Interviewer: The target is an Ohr family peroxiredoxin from Roseobacteraceae, with this sequence: MSALEPAIYITTATASGGRAGRVSTADGTLDLDLVMPSAVYDMLPEEMQEAPASSDRARVDPEMLFAAGYAGCFISALRYTALSMGVDASKASVASSVALKPGSDGAAFKLGVRLEVDLPDINKETGQKIVDGAHKICPYSAAVRNNIDVDLALK
The starting binder is a 94-residue minibinder: NRRDEMLDRLTAGQLHLVATLFADYMLARIERSGSDDASARALRAAIEEMASADYSDPGGKARIRRAINERLAQFRDFLRANGQYNEEADRRRQ

Modelled complex:
């Protein structure tokens, strides 16, 4: 059985050209130019940088896509967990920060993640239970569990 | 210059990460050019070697820093040969 089966939803994104390339979904909903993180790109000599493209496509790095996906997934998990506890988390928000880090041994790179959760009008003890519950059910959390460091912070 | 000062403050691991991102960018630019002569192949190989080498030894920081400088110089020459070099920006820097 393939890694994609059984499933109720499969989506496909295709990338080419590396960090000067493009990524898009099969249905065209995402259609983006891939770039290096701006802080790194700005370290290139200016004469080696490309002129702004004439395309309308947004420019993203893979780290932005990971951060956005994790935040979007985690906010759903938070709201579901809160609902199951009888708590109104309608004002909740999640900030997902993703660090691109040198790996150990000098051979591999890795990600680090910090999820900063804001739960207005919810006491800290209850809020922490919601965050912990969300981390248990969130598919992104499950995908990275026991692999990378994910810091959970409740404001 | 300010760019060199920024790079010189990085650790060997951070420089290696930067070098890998630079490598991916340069390789993508070479691919788009369609160039596959001996010079382009040699440049691709040098870029790949820079990204894949081990810099964990005590001299590793100096070695990766030199490799970055050398690959950028070679990439400059490639861009000029392929009409992709920003001569206006270069004149401002000089």
């Amino acid at each position: 059985m393939s890694a994609l089966e059984p499933a109720i939803y499969i989506t496909t994104a295709t990338a080419s050209g590396g960090r000067a390339g493009r990524v898009s979904t099969a249905d065209g909903t995402l259609d983006l130019d891939l770039v290096m993180p701006s802080a790194v790109y700005d370290m290139l000599p200016e004469e080696m940088q490309e002129a702004p493209a004439s395309s309308d496509r947004a420019r993203v790095d893979p780290e932005m896509l990971f951060a956005a996906g994790y935040a979007g997934c985690f906010i759903s998990a938070l709201r579901y967990t809160a609902l199951s506890m009888g708590v109104d988390a309608s004002k909740a928000s999640v900030a997902s920060s993703v660090a691109l880090k040198p790996g150990s041994d000098g051979a591999a790179f890795k990600l680090g993640v910090r999820l900063e959760v804001d739960l207005p009008d919810i006491n800290k003890e209850t809020g922490q239970k919601i965050v912990d519950g969300a981390h248990k059910i969130c598919p992104y959390s499950a995908a990275v569990r026991n692999n990378i460091d994910v810091d959970l912070a409740l404001k | 210059n300010r760019r060199d000062e920024m790079l010189d403050r990085l650790t060997a691991g951070q420089l290696h990460l930067v070098a890998t991102l630079f490598a991916d960018y340069m390789l993508a630019r070479i691919e788009r050019s369609g160039s596959d002569d001996a010079s382009a192949r040699a440049l691709r190989a040098a870029i790949e070697e820079m990204a894949s080498a081990d810099y964990s030894d005590p001299g590793g920081k100096a070695r990766i820093r030199r490799a970055i400088n050398e690959r950028l110089a070679q990439f400059r020459d490639f861009l000029r040969a392929n009409g992709q070099y920003n001569e206006e920006a270069d004149r401002r820097r000089q």
Where on the target does it sit?

Designer: On a patch built from several segments: the loop G17 to G21, a stretch from M36 to E50 that is partly helical, and the strand residues L100 to P102 and F109. Much of it is nonpolar, with M36, V40, M43, L44 and M48 exposed, but E46, E47 and E50 add negative charge and R19 a positive one. The binder's helix 2 lies across the middle, while helices 1, 4 and 5 and the loop before helix 5 cover the M43 to E50 side. Every structure and every verdict on binding here comes from computation; nothing was measured.

Interviewer: The first design pairs N86I, in the loop, with A89F, in helix 5. Does it sacrifice predicted binding strength?

Designer: In the starting binder, N86 touches the target's E47 and shares a backbone-to-backbone hydrogen bond with it, and A89 rests against E46 and E47. No, predicted strength is preserved, so the running best stays as it is. Neither I86 nor F89 keeps a lasting contact with the target. This edge probably contributes little to the prediction.

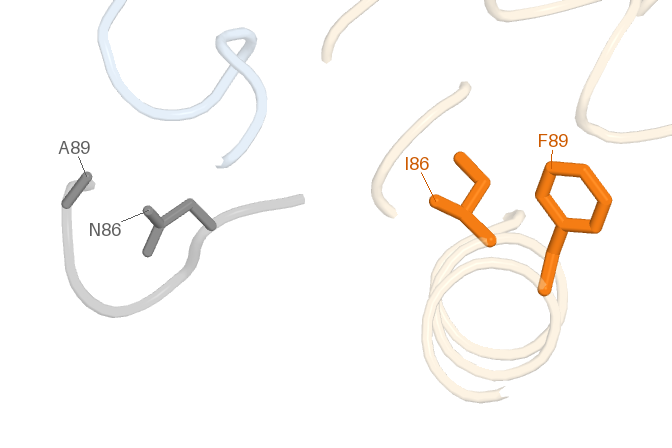
N86I and A89F, old side chains gray and new ones orange, with the old binder laid onto the new pose; target residues are blue in these close-ups, but none is near enough to appear here. The close-ups each come from a single predicted structure, whose polar contacts are dashed; only those that persist from model to model count as bonds in the text.

Interviewer: Can D90E, in helix 5, be regarded as beneficial for predicted engagement of the target?

Designer: D90 lies against the target's E47, an uncomfortable pairing of two negative charges. No, the substitution is predicted to be inconsequential, and the running best is unchanged. E90 is still near E47 and still negative, which likely explains why so little shifts.

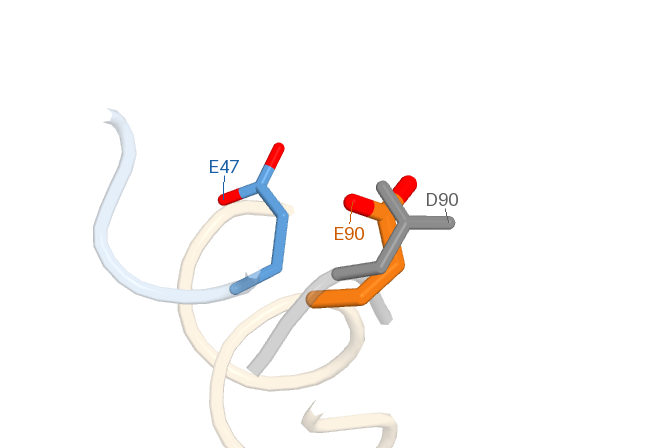
D90E beside the target's E47.

Interviewer: Is it correct to say that the A89H variant outperforms the running best in predicted binding?

Designer: A89 is a small side chain touching the target's E46 and E47. Incorrect; predicted performance is on par, and A89 stays. H89 touches E46 and its side chain hydrogen-bonds to that residue's backbone, but contact with E47 goes. The gain and the loss may roughly cancel.

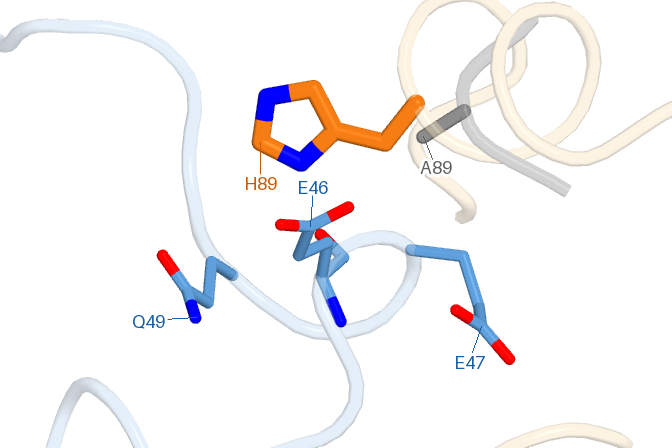
A89H near the target's E46, E47 and Q49.

Interviewer: The next design combines L7M, in helix 1, with F22I, in helix 2. Does it sacrifice predicted binding strength?

Designer: L7 only grazes the target's M43. F22 is far more buried, against M36, V40, M43 and L44. Yes, predicted strength is sacrificed, and both substitutions are dropped. M7 makes firmer contact with M43, but I22 reaches only L44. Losing the large aromatic side chain is the likelier cause, though the pair was not separated.

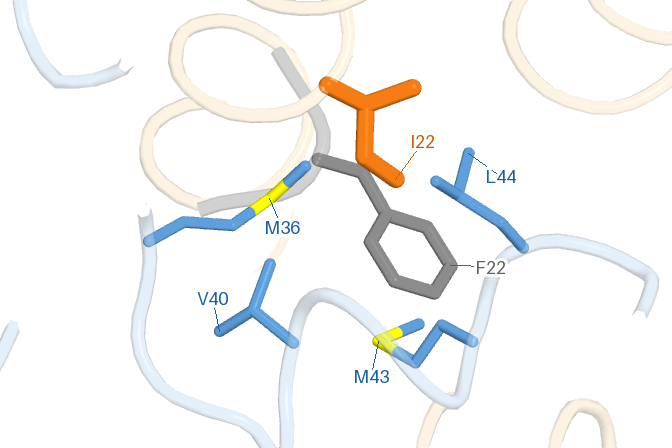
F22I among the target's M36, V40, M43 and L44.

Interviewer: Can M6R, in helix 1, together with A28S, in helix 2, be regarded as beneficial for predicted engagement?

Designer: M6 touches the target's M43, and A28 sits against G17 and A20. Yes, the pair is predicted to be beneficial, and both substitutions carry forward. R6 keeps M43 and its side chain hydrogen-bonds to the backbone of A39; S28 keeps A20 and does the same to the backbone of G17. Added polar contacts at little nonpolar cost may explain the gain, but the credit can't be divided.

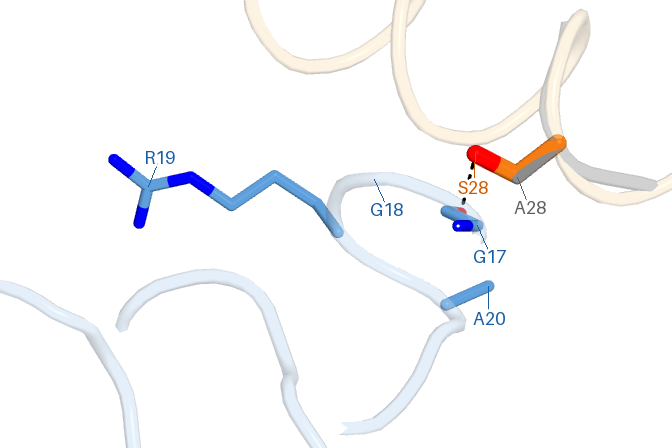
A28S beside the target's G17, G18, R19 and A20.

Interviewer: Now L17K and R29H, both in helix 2. Is it correct to say that this variant outperforms the running best in predicted binding?

Designer: L17 lies on the target's L100, K101 and F109. R29 forms a salt bridge with E50 and hydrogen-bonds to the backbone of M48. Incorrect; it is predicted to underperform, and neither substitution is kept. K17 touches only F109, and H29 keeps a hydrogen bond to E50 but no salt bridge. A positive charge placed near K101 is a plausible problem, as is the lost salt bridge; the design can't say which matters more.

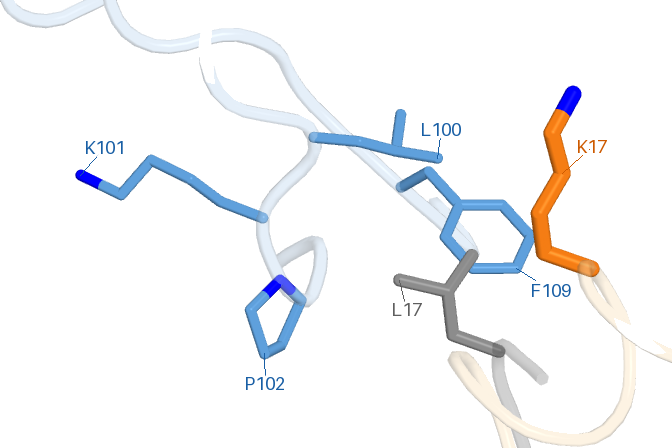
L17K near the target's L100, K101, P102 and F109.

Interviewer: Does L21Y with Y25F, again in helix 2, sacrifice predicted binding strength?

Designer: L21 touches the target's M36 and V40. Y25 contacts A20, M36, Y41 and L44, and its hydroxyl-bearing side chain hydrogen-bonds to the backbone of M48. No, predicted strength is preserved, and the running best stands. Y21 hydrogen-bonds to R19 and spreads over R19, M36, P37, V40 and L100, while F25 loses its hydrogen bond and A20. New contacts at one position may offset losses at the other.

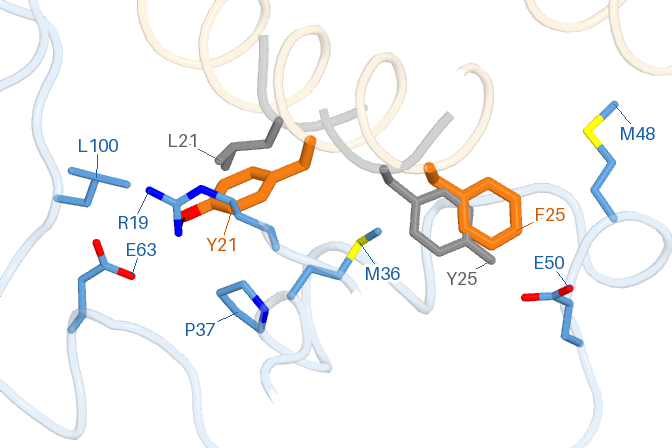
L21Y and Y25F, with the target's R19, M36, P37, M48, E50, E63 and L100.

Interviewer: Can L17F be regarded as beneficial for predicted engagement of the target?

Designer: L17 still covers the target's L100, K101 and F109. No, it is predicted to be detrimental, and L17 stays. F17 turns up against A108 and F109 instead, giving up L100 and K101. The larger ring probably doesn't fit where leucine does.

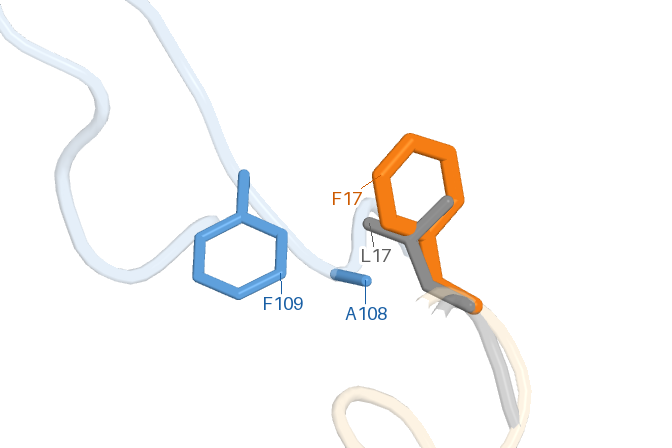
L17F near the target's A108 and F109, with the old binder laid onto the new pose.

Interviewer: Is it correct to say that the H16F variant, one position earlier in helix 2, outperforms the running best in predicted binding?

Designer: H16 has no lasting contact with the target. Correct; it is predicted to outperform the reference, and F16 carries forward. F16 rests against the target's A108. Nearby, Y25 gains R19 and a hydrogen bond to E50, though Y25 and R29 both lose hydrogen bonds to the backbone of M48. Extra nonpolar surface is the likely benefit.

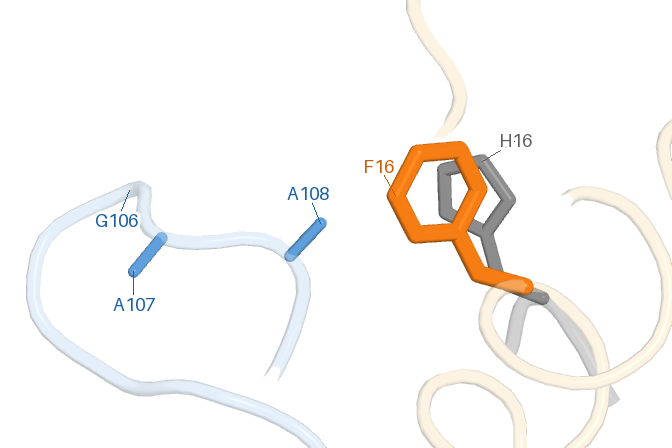
H16F near the target's G106, A107 and A108.

Interviewer: Does L72F, in helix 4, sacrifice predicted binding strength?

Designer: L72 touches the target's P45 and M48. No, predicted strength is preserved, so the running best keeps L72. F72 holds both contacts and adds L44, but F16 loses A108 and L10 loses M43. Those losses may offset the larger side chain's gain.

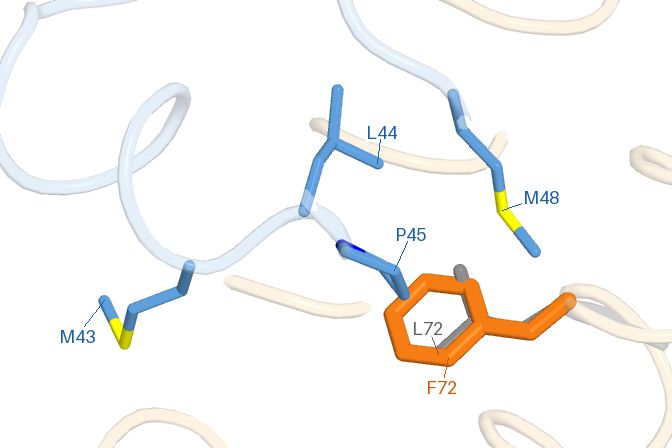
L72F near the target's M43, L44, P45 and M48.

Interviewer: Can E31K, in helix 2, be regarded as beneficial for predicted engagement?

Designer: E31 is at the margin, just within reach of the target's G17. No, it is predicted to be detrimental, and E31 stays. K31 has no lasting contact. Y25 loses R19 and its hydrogen bond to E50, while Y25 and R29 regain hydrogen bonds to the backbone of M48. That mixed picture doesn't explain the drop, though reversing the charge may play a part.

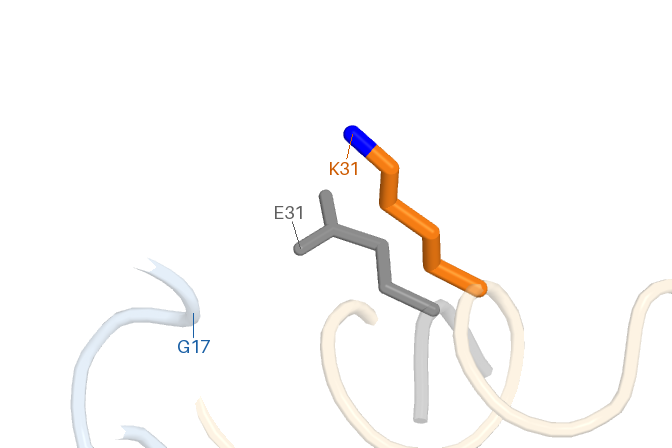
E31K near the target's G17.

Interviewer: L72F returns, now joined by Y85L in the loop before helix 5. Is it correct to say that this variant outperforms the running best in predicted binding?

Designer: L72 contacts the target's P45 and M48, and Y85 contacts E47 and M48. Correct; it is predicted to outperform the reference, and both substitutions carry forward. F72 again touches L44, P45 and M48, while L85 keeps only E47. Elsewhere, R29 regains its salt bridge with E50. L72F alone made no difference, so the gain depends on Y85L or on the combination; the contacts don't settle which.

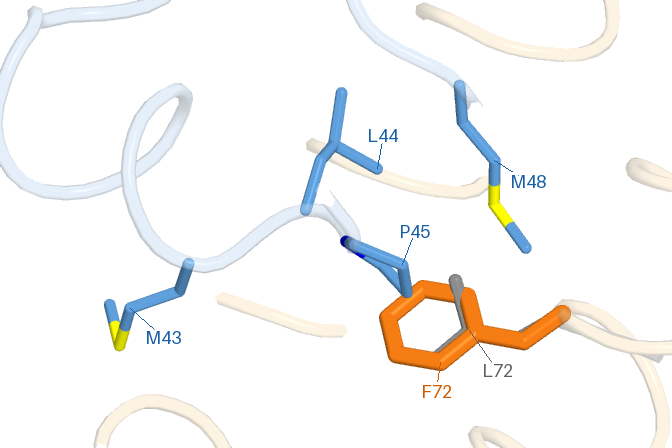
L72F, from the design that also carries Y85L, near the target's M43, L44, P45 and M48.

Interviewer: Does D77Q, in helix 4, with D90E, in helix 5, sacrifice predicted binding strength?

Designer: D77 has no lasting contact with the target, and D90 is against E47. No, predicted strength is preserved, and the running best is unchanged. Q77 also stays clear of the target, and E90 remains a negative charge near E47. Little changes at the interface, which fits the result.

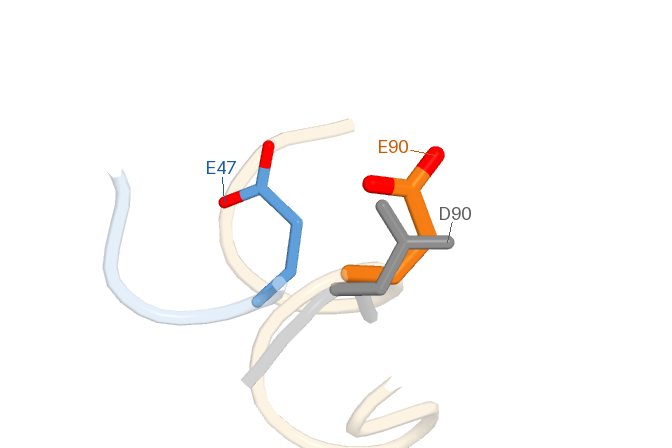
D90E, from the design that also carries D77Q, beside the target's E47.

Interviewer: Can D4S, in helix 1, be regarded as beneficial for predicted engagement?

Designer: D4 has no lasting contact with the target. No, it is predicted to be detrimental, and D4 stays. S4 makes no contact either; nearby, L10 gains the target's M43 as L7 loses it. The contacts don't explain the drop.

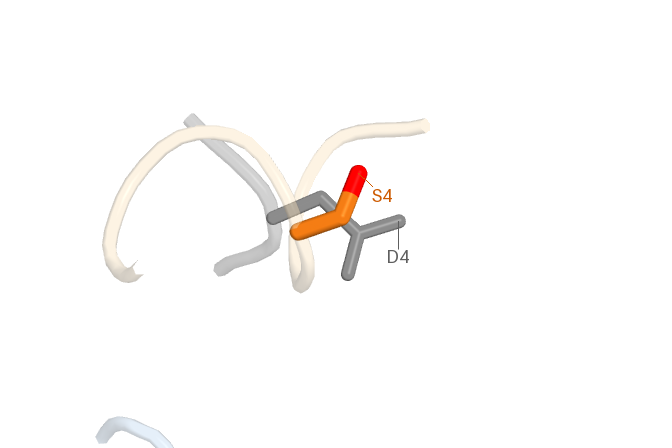
D4S, with no target residue near enough to be drawn.

Interviewer: Is it correct to say that the V18F variant, in helix 2, outperforms the running best in predicted binding?

Designer: V18 touches the target's V40. Incorrect; it is predicted to underperform by a wide margin, and V18 stays. F18 touches V40 and M43, but F22 loses M36, V40 and M43. The bulkier residue probably displaces F22 from its place.

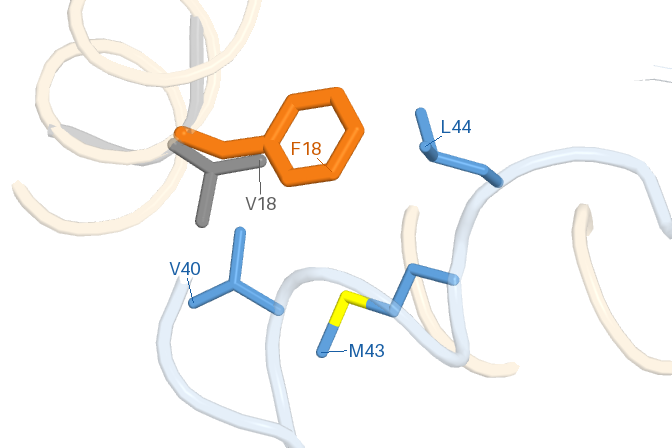
V18F near the target's V40, M43 and L44.

Interviewer: Does I64L, in helix 4, with D90E, in helix 5, sacrifice predicted binding strength?

Designer: I64 has no lasting contact with the target, and D90 is beside E47. No, predicted strength is preserved, and the running best stays. L64 makes no contact, and E90 keeps the same charge near E47. Both exchanges are conservative, so parity is unsurprising.

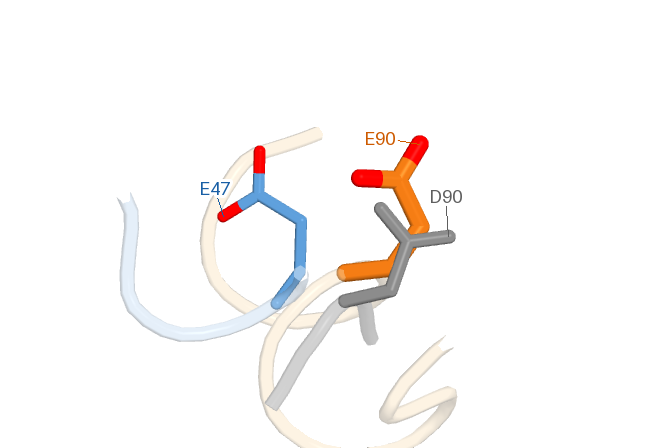
D90E, from the design that also carries I64L, beside the target's E47.

Interviewer: Can Y25F, in helix 2, with R93L, in helix 5, be regarded as beneficial for predicted engagement?

Designer: Y25 contacts the target's R19, A20, M36, Y41 and L44 and hydrogen-bonds to E50. R93 forms a salt bridge with E47. No, the pair is predicted to be severely detrimental, and neither is kept. F25 loses R19 and the hydrogen bond; L93 touches E47 without a salt bridge. Losing both polar links likely hurts, but their shares are unknown.

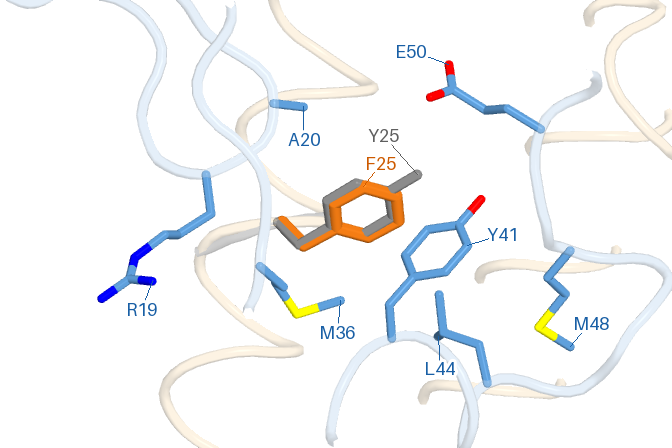
Y25F near the target's R19, A20, M36, Y41, L44, M48 and E50.

Interviewer: Which design finishes as the overall best?

Designer: The one carrying M6R, A28S, H16F, L72F and Y85L, predicted to bind far better than the starting binder: NRRDERLDRLTAGQLFLVATLFADYMLSRIERSGSDDASARALRAAIEEMASADYSDPGGKARIRRAINERFAQFRDFLRANGQLNEEADRRRQ

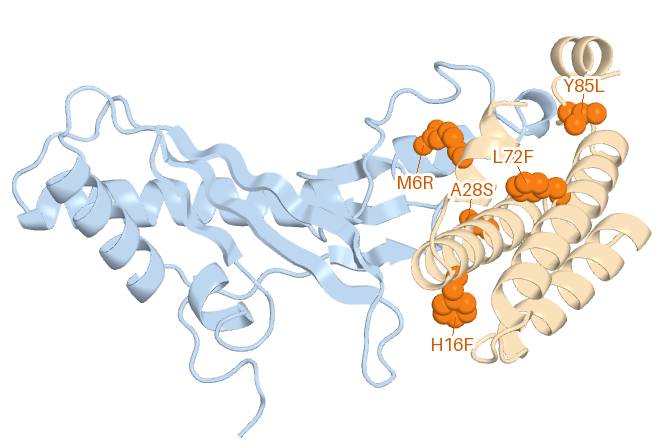
The whole final complex, target pale blue and binder pale orange, with the side chains that differ from the start as orange spheres.

Interviewer: What does this target want from a binder?

Designer: The predictions favor a nonpolar helix 2 whose side chains match the site in size. Leucine suits position 17, where phenylalanine does worse and lysine fails alongside R29H. Phenylalanine suits position 16, over the target's A108. Position 22 seems to want a large aromatic against M36, V40, M43 and L44, and position 18 should stay small enough to leave it room.

Around that core, polar groups should meet specific partners. Arginines at 29 and 32 pair with the target's E50, and those at 92 and 93 with E46 and E47. Tyrosine at 25 combines an aromatic face with a hydrogen bond; phenylalanine there is tolerated beside L21Y but fares badly beside R93L, so its own cost is uncertain. Arginine at 6 and serine at 28 are favored as a pair, as are phenylalanine at 72 and leucine at 85.

Positions 86, 89 and 90 tolerate the changes tried, so they offer little leverage. What to avoid is oversized side chains at 17 and 18, a lysine at 31, and the assumption that a residue without contacts is free to change: D4S is predicted to weaken binding for no visible reason.